Biochemist: A tryptophan among several tyrosines marks this site on the target, a DUF1579 domain-containing protein from Nonomuraea. Facing it is a 92-residue minibinder.

The target sequence is: MSNDPALQALARLVGTWKITGGHEGTVTYRWMNDHFLQQDVRLGDTFGIEIIGRERKLMAEPGADITSRYYGDDGSTLGYTYEILGDTLTIWAGERGSPAYYQGTFSADDTTLNGAWVYPGGGGYISNAERVS

The starting binder is: GLKSFTFEFKDPEGNTWFAVFEPDLGAEEPVYILWIIKFSAKTNFFFIVLPFIKGVTEKDADEIVAILDAGKGDPDKAVYEVYEKFGPEFLQ

Structural biologist: All the structures and binding outcomes here are computed, not measured.

Biochemist: Would the binder variant V20L+F46I outcompete the starting design?

Structural biologist: V20, on strand 2, touches target P99 and P120, while F46, on strand 4, meets target A93, A100, W117 and Y119. The variant is predicted to lose, and has no reliable pose. Both side chains stay hydrophobic, so shape may be the problem, though either mutation could be responsible.

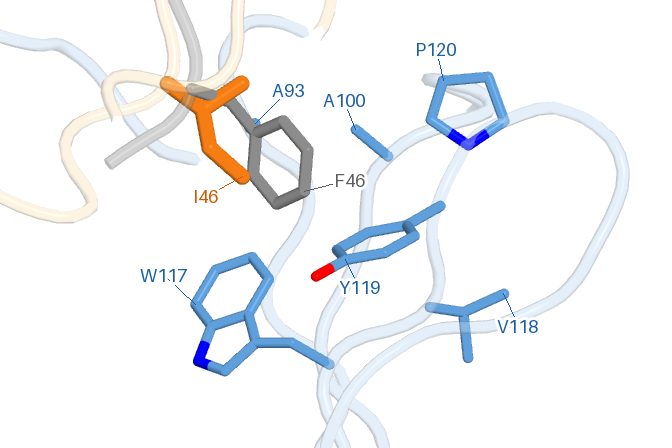
F46I overlaid on the earlier pose, with the old side chain gray, the new one orange, and target residues including W117 and Y119 blue. The close-ups each come from a single predicted structure, whose polar contacts are dashed; the text follows the consensus of the predictions, so the two can differ.

Biochemist: Does F18L+F45T damage binding?

Structural biologist: F18, on strand 2, rests against target Y119 and P120, and F45, on strand 4, against target Y70, L78 and Y80. Predicted binding suffers, and the binder's placement becomes uncertain. Removing both rings probably costs packing against the tyrosines.

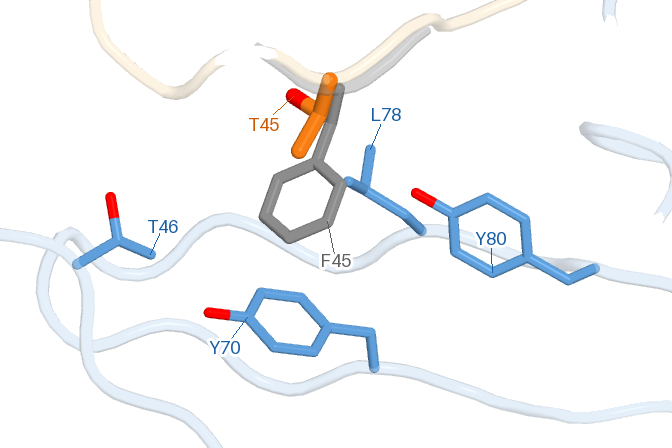
F45T overlaid on the earlier pose, near target Y70, L78 and Y80.

Biochemist: Is binding diminished in F39Y+F46V?

Structural biologist: F39, on strand 3, lies against target Y119 and Y125, sharing Y119 with the binder's F46. Yes, modelled binding is diminished. Without a dependable pose, I can't separate the added hydroxyl at 39 from the lost ring at 46.

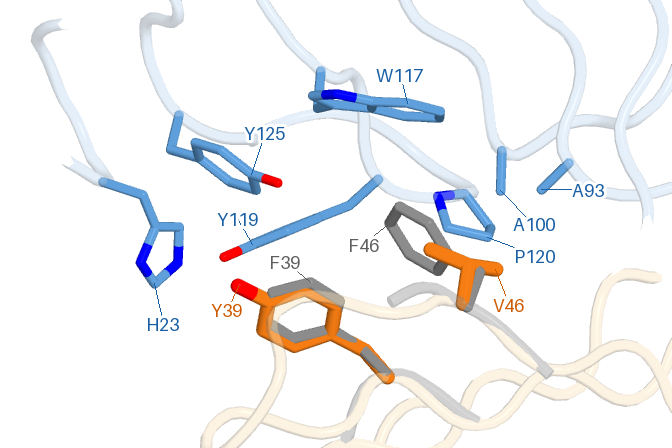
F39Y+F46V overlaid on the earlier pose, near target W117, Y119 and Y125.

Biochemist: Would F39W alone beat the starting design?

Structural biologist: It enlarges the ring facing target Y119 and Y125, and would be expected to lose. No clear binding arrangement emerges; perhaps the indole is too bulky for that spot.

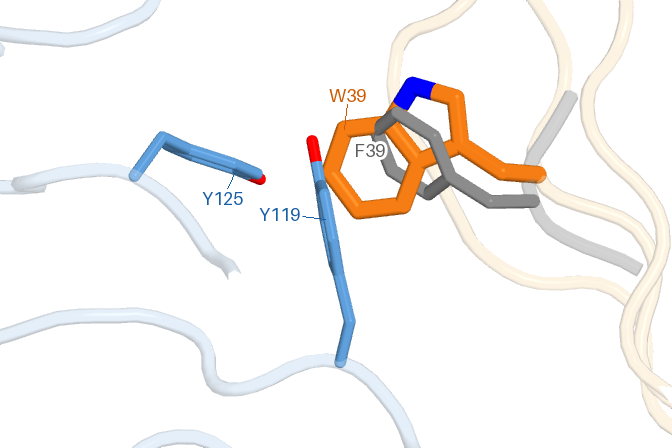
F39W beside target Y119 and Y125.

Biochemist: Does I37Y harm binding?

Structural biologist: I37, on strand 3, nestles against target P99, A100 and P120. It does; computed binding suffers. The new contacts are uncertain, but a compact aliphatic group plausibly suits this nonpolar patch better than a long ring with a polar tip.

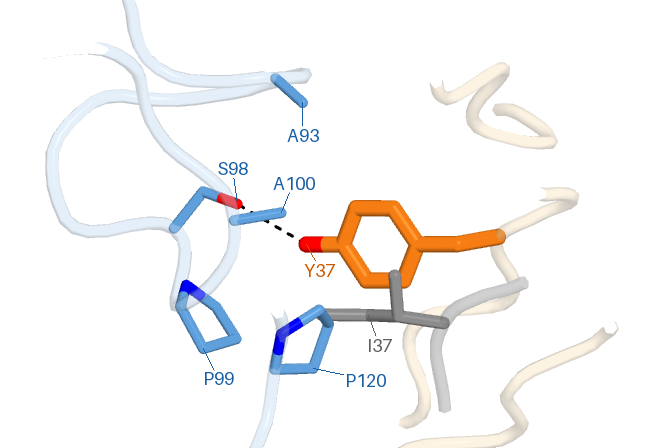
I37Y with target P99, A100 and P120.

Biochemist: Is binding weaker with I48L?

Structural biologist: I48, on strand 4, touches target A93. No, predicted binding is enhanced, and this becomes the working design. L48 lies against target G94. Elsewhere, binder T43 gains a backbone hydrogen bond to target H23, and F45 reaches target H23 and L43, while N44 loses its hydrogen bond to H23 and F18 leaves target Y119. Moving the side-chain branch farther from the backbone may let the strand settle differently.

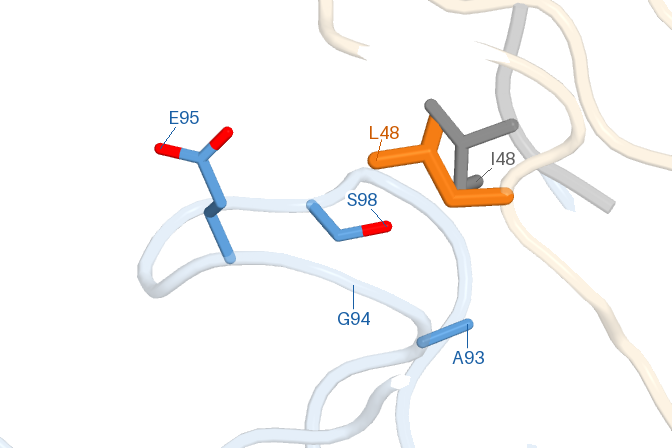
I48L near target A93, G94 and E95.

Biochemist: Would adding F46V outcompete that working design?

Structural biologist: Here F46 contacts target A100, W117, Y119 and P120, with a backbone hydrogen bond to target Y80. No, the prediction is that it would lose, with no trustworthy pose. In this background, valine may leave too much of the ring's space empty.

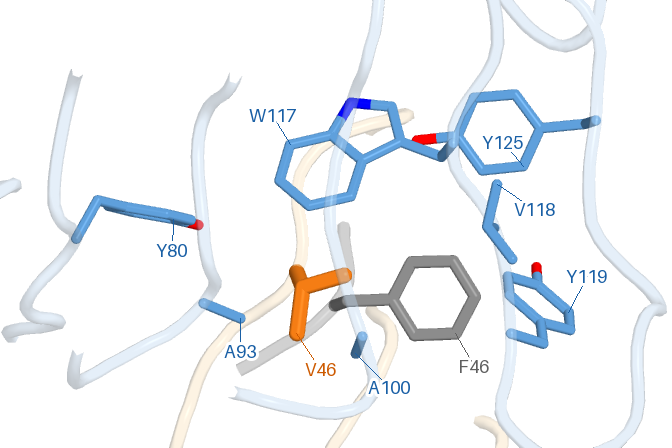
F46V among target Y80, A100, W117 and Y119.

Biochemist: Does E22R+W35Q damage binding?

Structural biologist: E22, on strand 2, only grazes target P99, whereas W35, on strand 3, covers the target loop at G97, S98 and P99. Predicted binding suffers badly, and the complex is poorly defined. I suspect the loss of tryptophan's broad face, but the charge reversal could contribute.

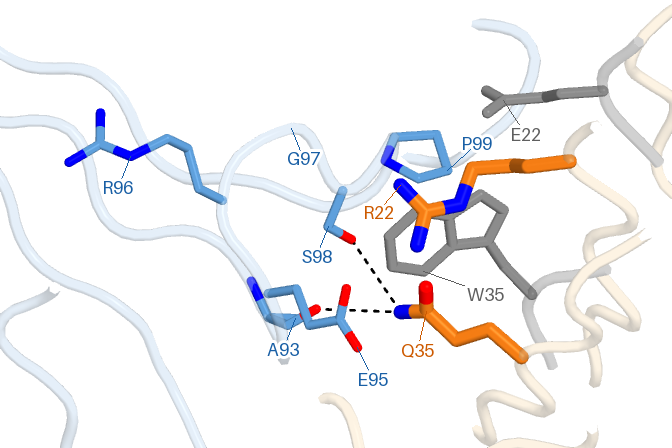
E22R+W35Q by the target loop from E95 to P99.

Biochemist: Is binding diminished in E22D+F45L?

Structural biologist: E22 skims target P99, and F45 now sits against target H23, L43, T46 and Y70. Yes, sharply, according to the prediction, which can't place the binder reliably. Leucine may be a poor substitute for a flat ring, although the shortened acid clouds that reading.

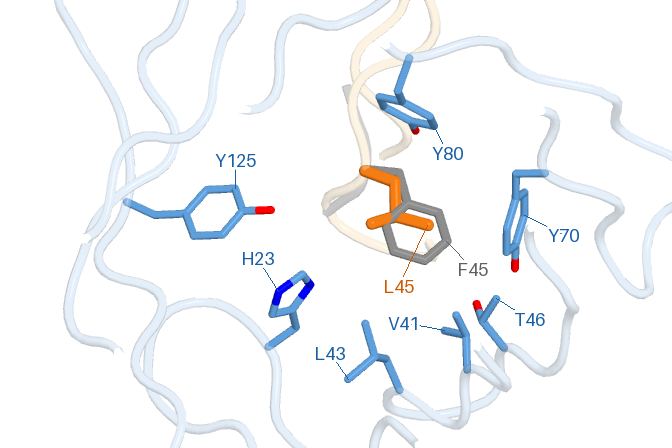
F45L with target H23, L43, T46 and Y70.

Biochemist: Would I37M+F45K outcompete the working design?

Structural biologist: I37 contacts target P99, A100 and P120, and F45 occupies the patch around target Y70. No, it is expected to lose by a wide margin. There is no convincing pose, but burying lysine's charge could be costly, as could methionine's flexibility.

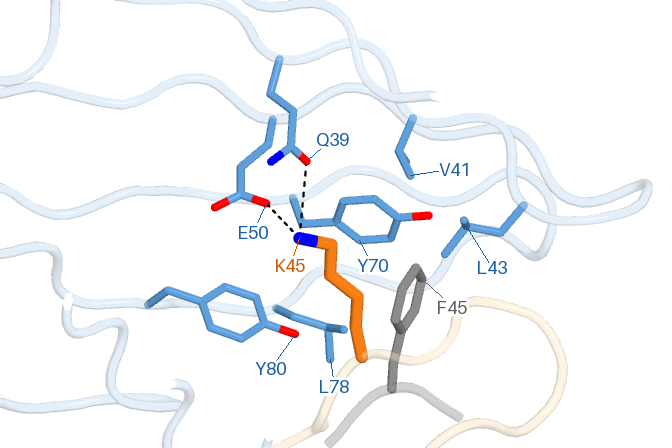
F45K near target L43, E50, Y70 and Y80.

Biochemist: Does E13K hurt binding?

Structural biologist: E13 sits in a binder loop without any lasting target contact. Modelled binding suffers greatly, and the pose becomes uncertain. The mutation reverses a charge, but the contacts don't explain the result.

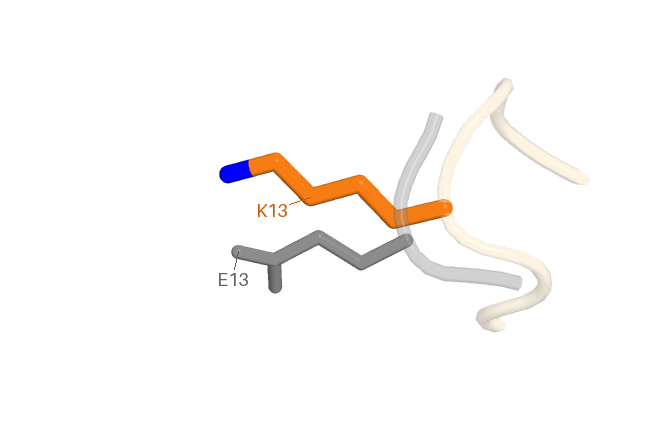
E13K, with no target residue close enough to draw.

Biochemist: Is binding reduced with F52P?

Structural biologist: F52, in a binder loop, leans on target E95. No, predicted binding is greatly enhanced, so F52P joins I48L in the working design. P52 still touches E95; binder F18 regains target Y119 as F39 loses it. Proline restricts the backbone and may hold the loop in a favorable shape, since the contacts themselves change little.

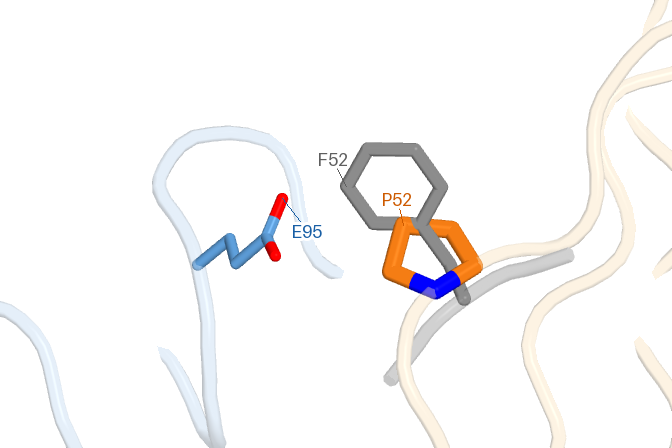
F52P beside target E95.

Biochemist: Would E22Y+N44P outcompete this version?

Structural biologist: E22 brushes target G97 and P99. N44, on strand 4, hydrogen-bonds to the backbone of target G22 and makes backbone hydrogen bonds to target H23 and Y125. The variant is predicted to lose. Y22 rests on target P99, but P44 has no stable contact, and the pose shifts, taking binder F18 off target Y119 and F39 off target Y125. Proline lacks both asparagine's amide and a backbone NH, a plausible cause, though it isn't tested alone.

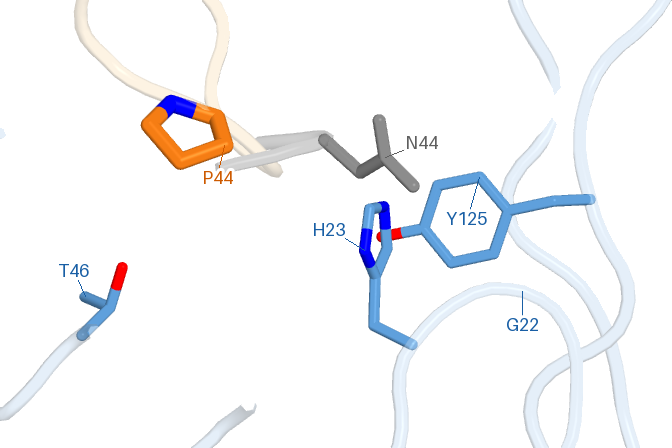
N44P near target G22, H23 and Y125.

Biochemist: Does F45M damage binding?

Structural biologist: F45 touches target H23, L43, T46, Y70 and L78 at this point. It does; computed binding suffers. M45 meets target Y70, L78 and Y80, while binder N44 loses its bond to target G22 and F46 leaves target Y125. A flexible chain may brace this strand less well than a ring.

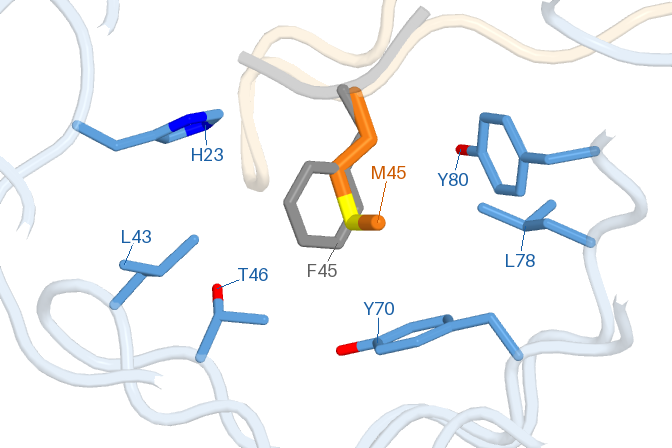
F45M among target H23, Y70, L78 and Y80.

Biochemist: Is binding diminished in F39V+F46V?

Structural biologist: F39 touches target Y125, and F46 meets target A100, W117, Y119 and Y125, with its backbone bonded to Y80. No, predicted binding is enhanced, and both mutations are kept. V39 contacts target Y119; V46 contacts target A93 and Y119. Binder V46 and N44 both form backbone hydrogen bonds to Y119.

Biochemist: How does that square with F46V losing earlier?

Structural biologist: Valine favors strands, and shrinking both side chains may let the sheet fit against the target in a new way. But the binder now also carries P52, and F39V never appears alone, so the benefit belongs to the pair in this background.

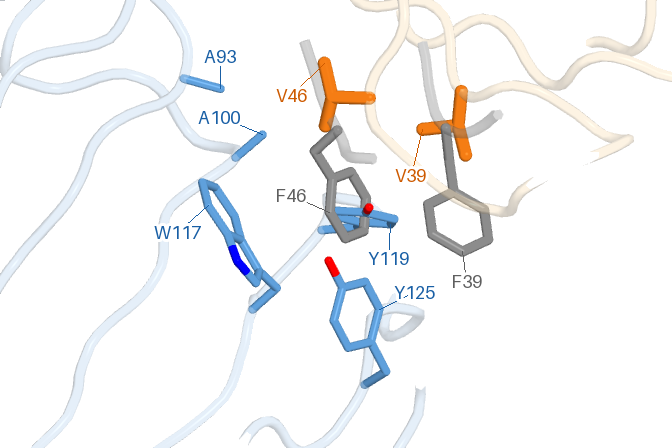
F39V+F46V with target A93, W117, Y119 and Y125.

Biochemist: Would F45H+G87A outcompete the working design?

Structural biologist: F45 now contacts target H23, L43, T46 and Y125, while G87, in a binder loop, has no consistent target partner. Yes, it is predicted to win, and both mutations carry forward. H45 lies against target Y70 and L78, and A87 still has no steady contact. Binder N44 recovers hydrogen bonds to target G22 and Y125, giving up the one to Y119. Histidine keeps a flat ring while adding polarity, and alanine may stiffen its loop; either could help.

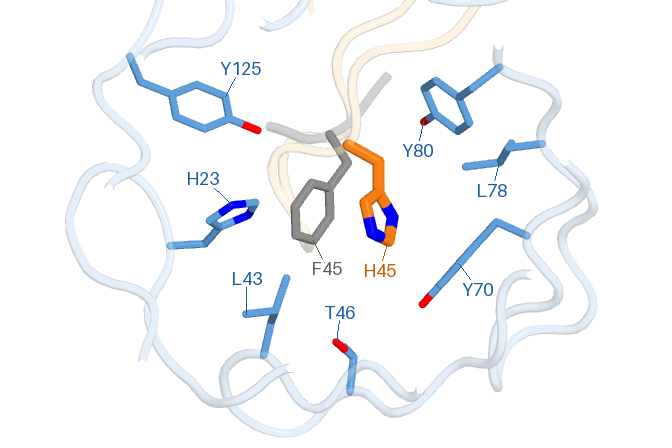
F45H near target H23, Y70, L78 and Y125.

Biochemist: Which design ranks best overall?

Structural biologist: The one carrying F39V+F45H+F46V+I48L+F52P+G87A. Its predicted binding is far better than the start's, and its interface is modelled with confidence.

Its sequence is: GLKSFTFEFKDPEGNTWFAVFEPDLGAEEPVYILWIIKVSAKTNHVFLVLPPIKGVTEKDADEIVAILDAGKGDPDKAVYEVYEKFAPEFLQ

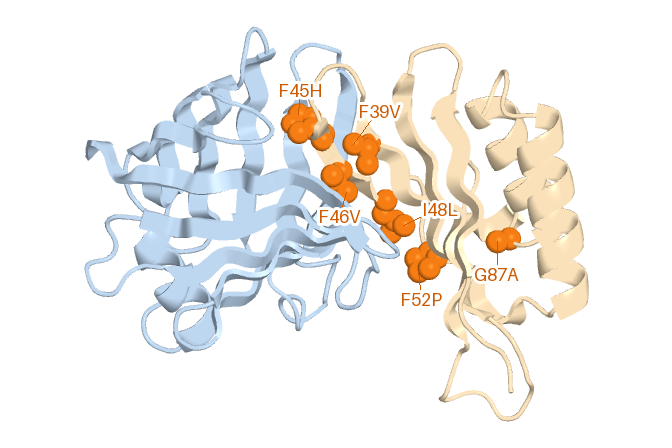
The final complex, with the target pale blue, the binder pale orange, and side chains that differ from the start as orange spheres.

Biochemist: So what does this target want from a binder?

Structural biologist: The predictions favor a largely nonpolar sheet face. Binder F18, V20 and I37 cover the region around target P99 and P120, with the broad ring of W35 over the adjoining loop. Along strand 4, they favor a hydrogen-bonding asparagine at 44, a flat ring at 45 against target Y70 and L78, and leucine at 48 against target G94. Proline suits the following loop at 52. Valines at 39 and 46 do well around target Y119 when introduced together with P52 present.

The predictions argue against bulkier rings at binder positions 37 and 39, methionine at 45, lysine at 13, and shrinking 46 while 39 stays aromatic. Less certainly, because those mutations come in pairs, they also discourage giving up W35 or N44.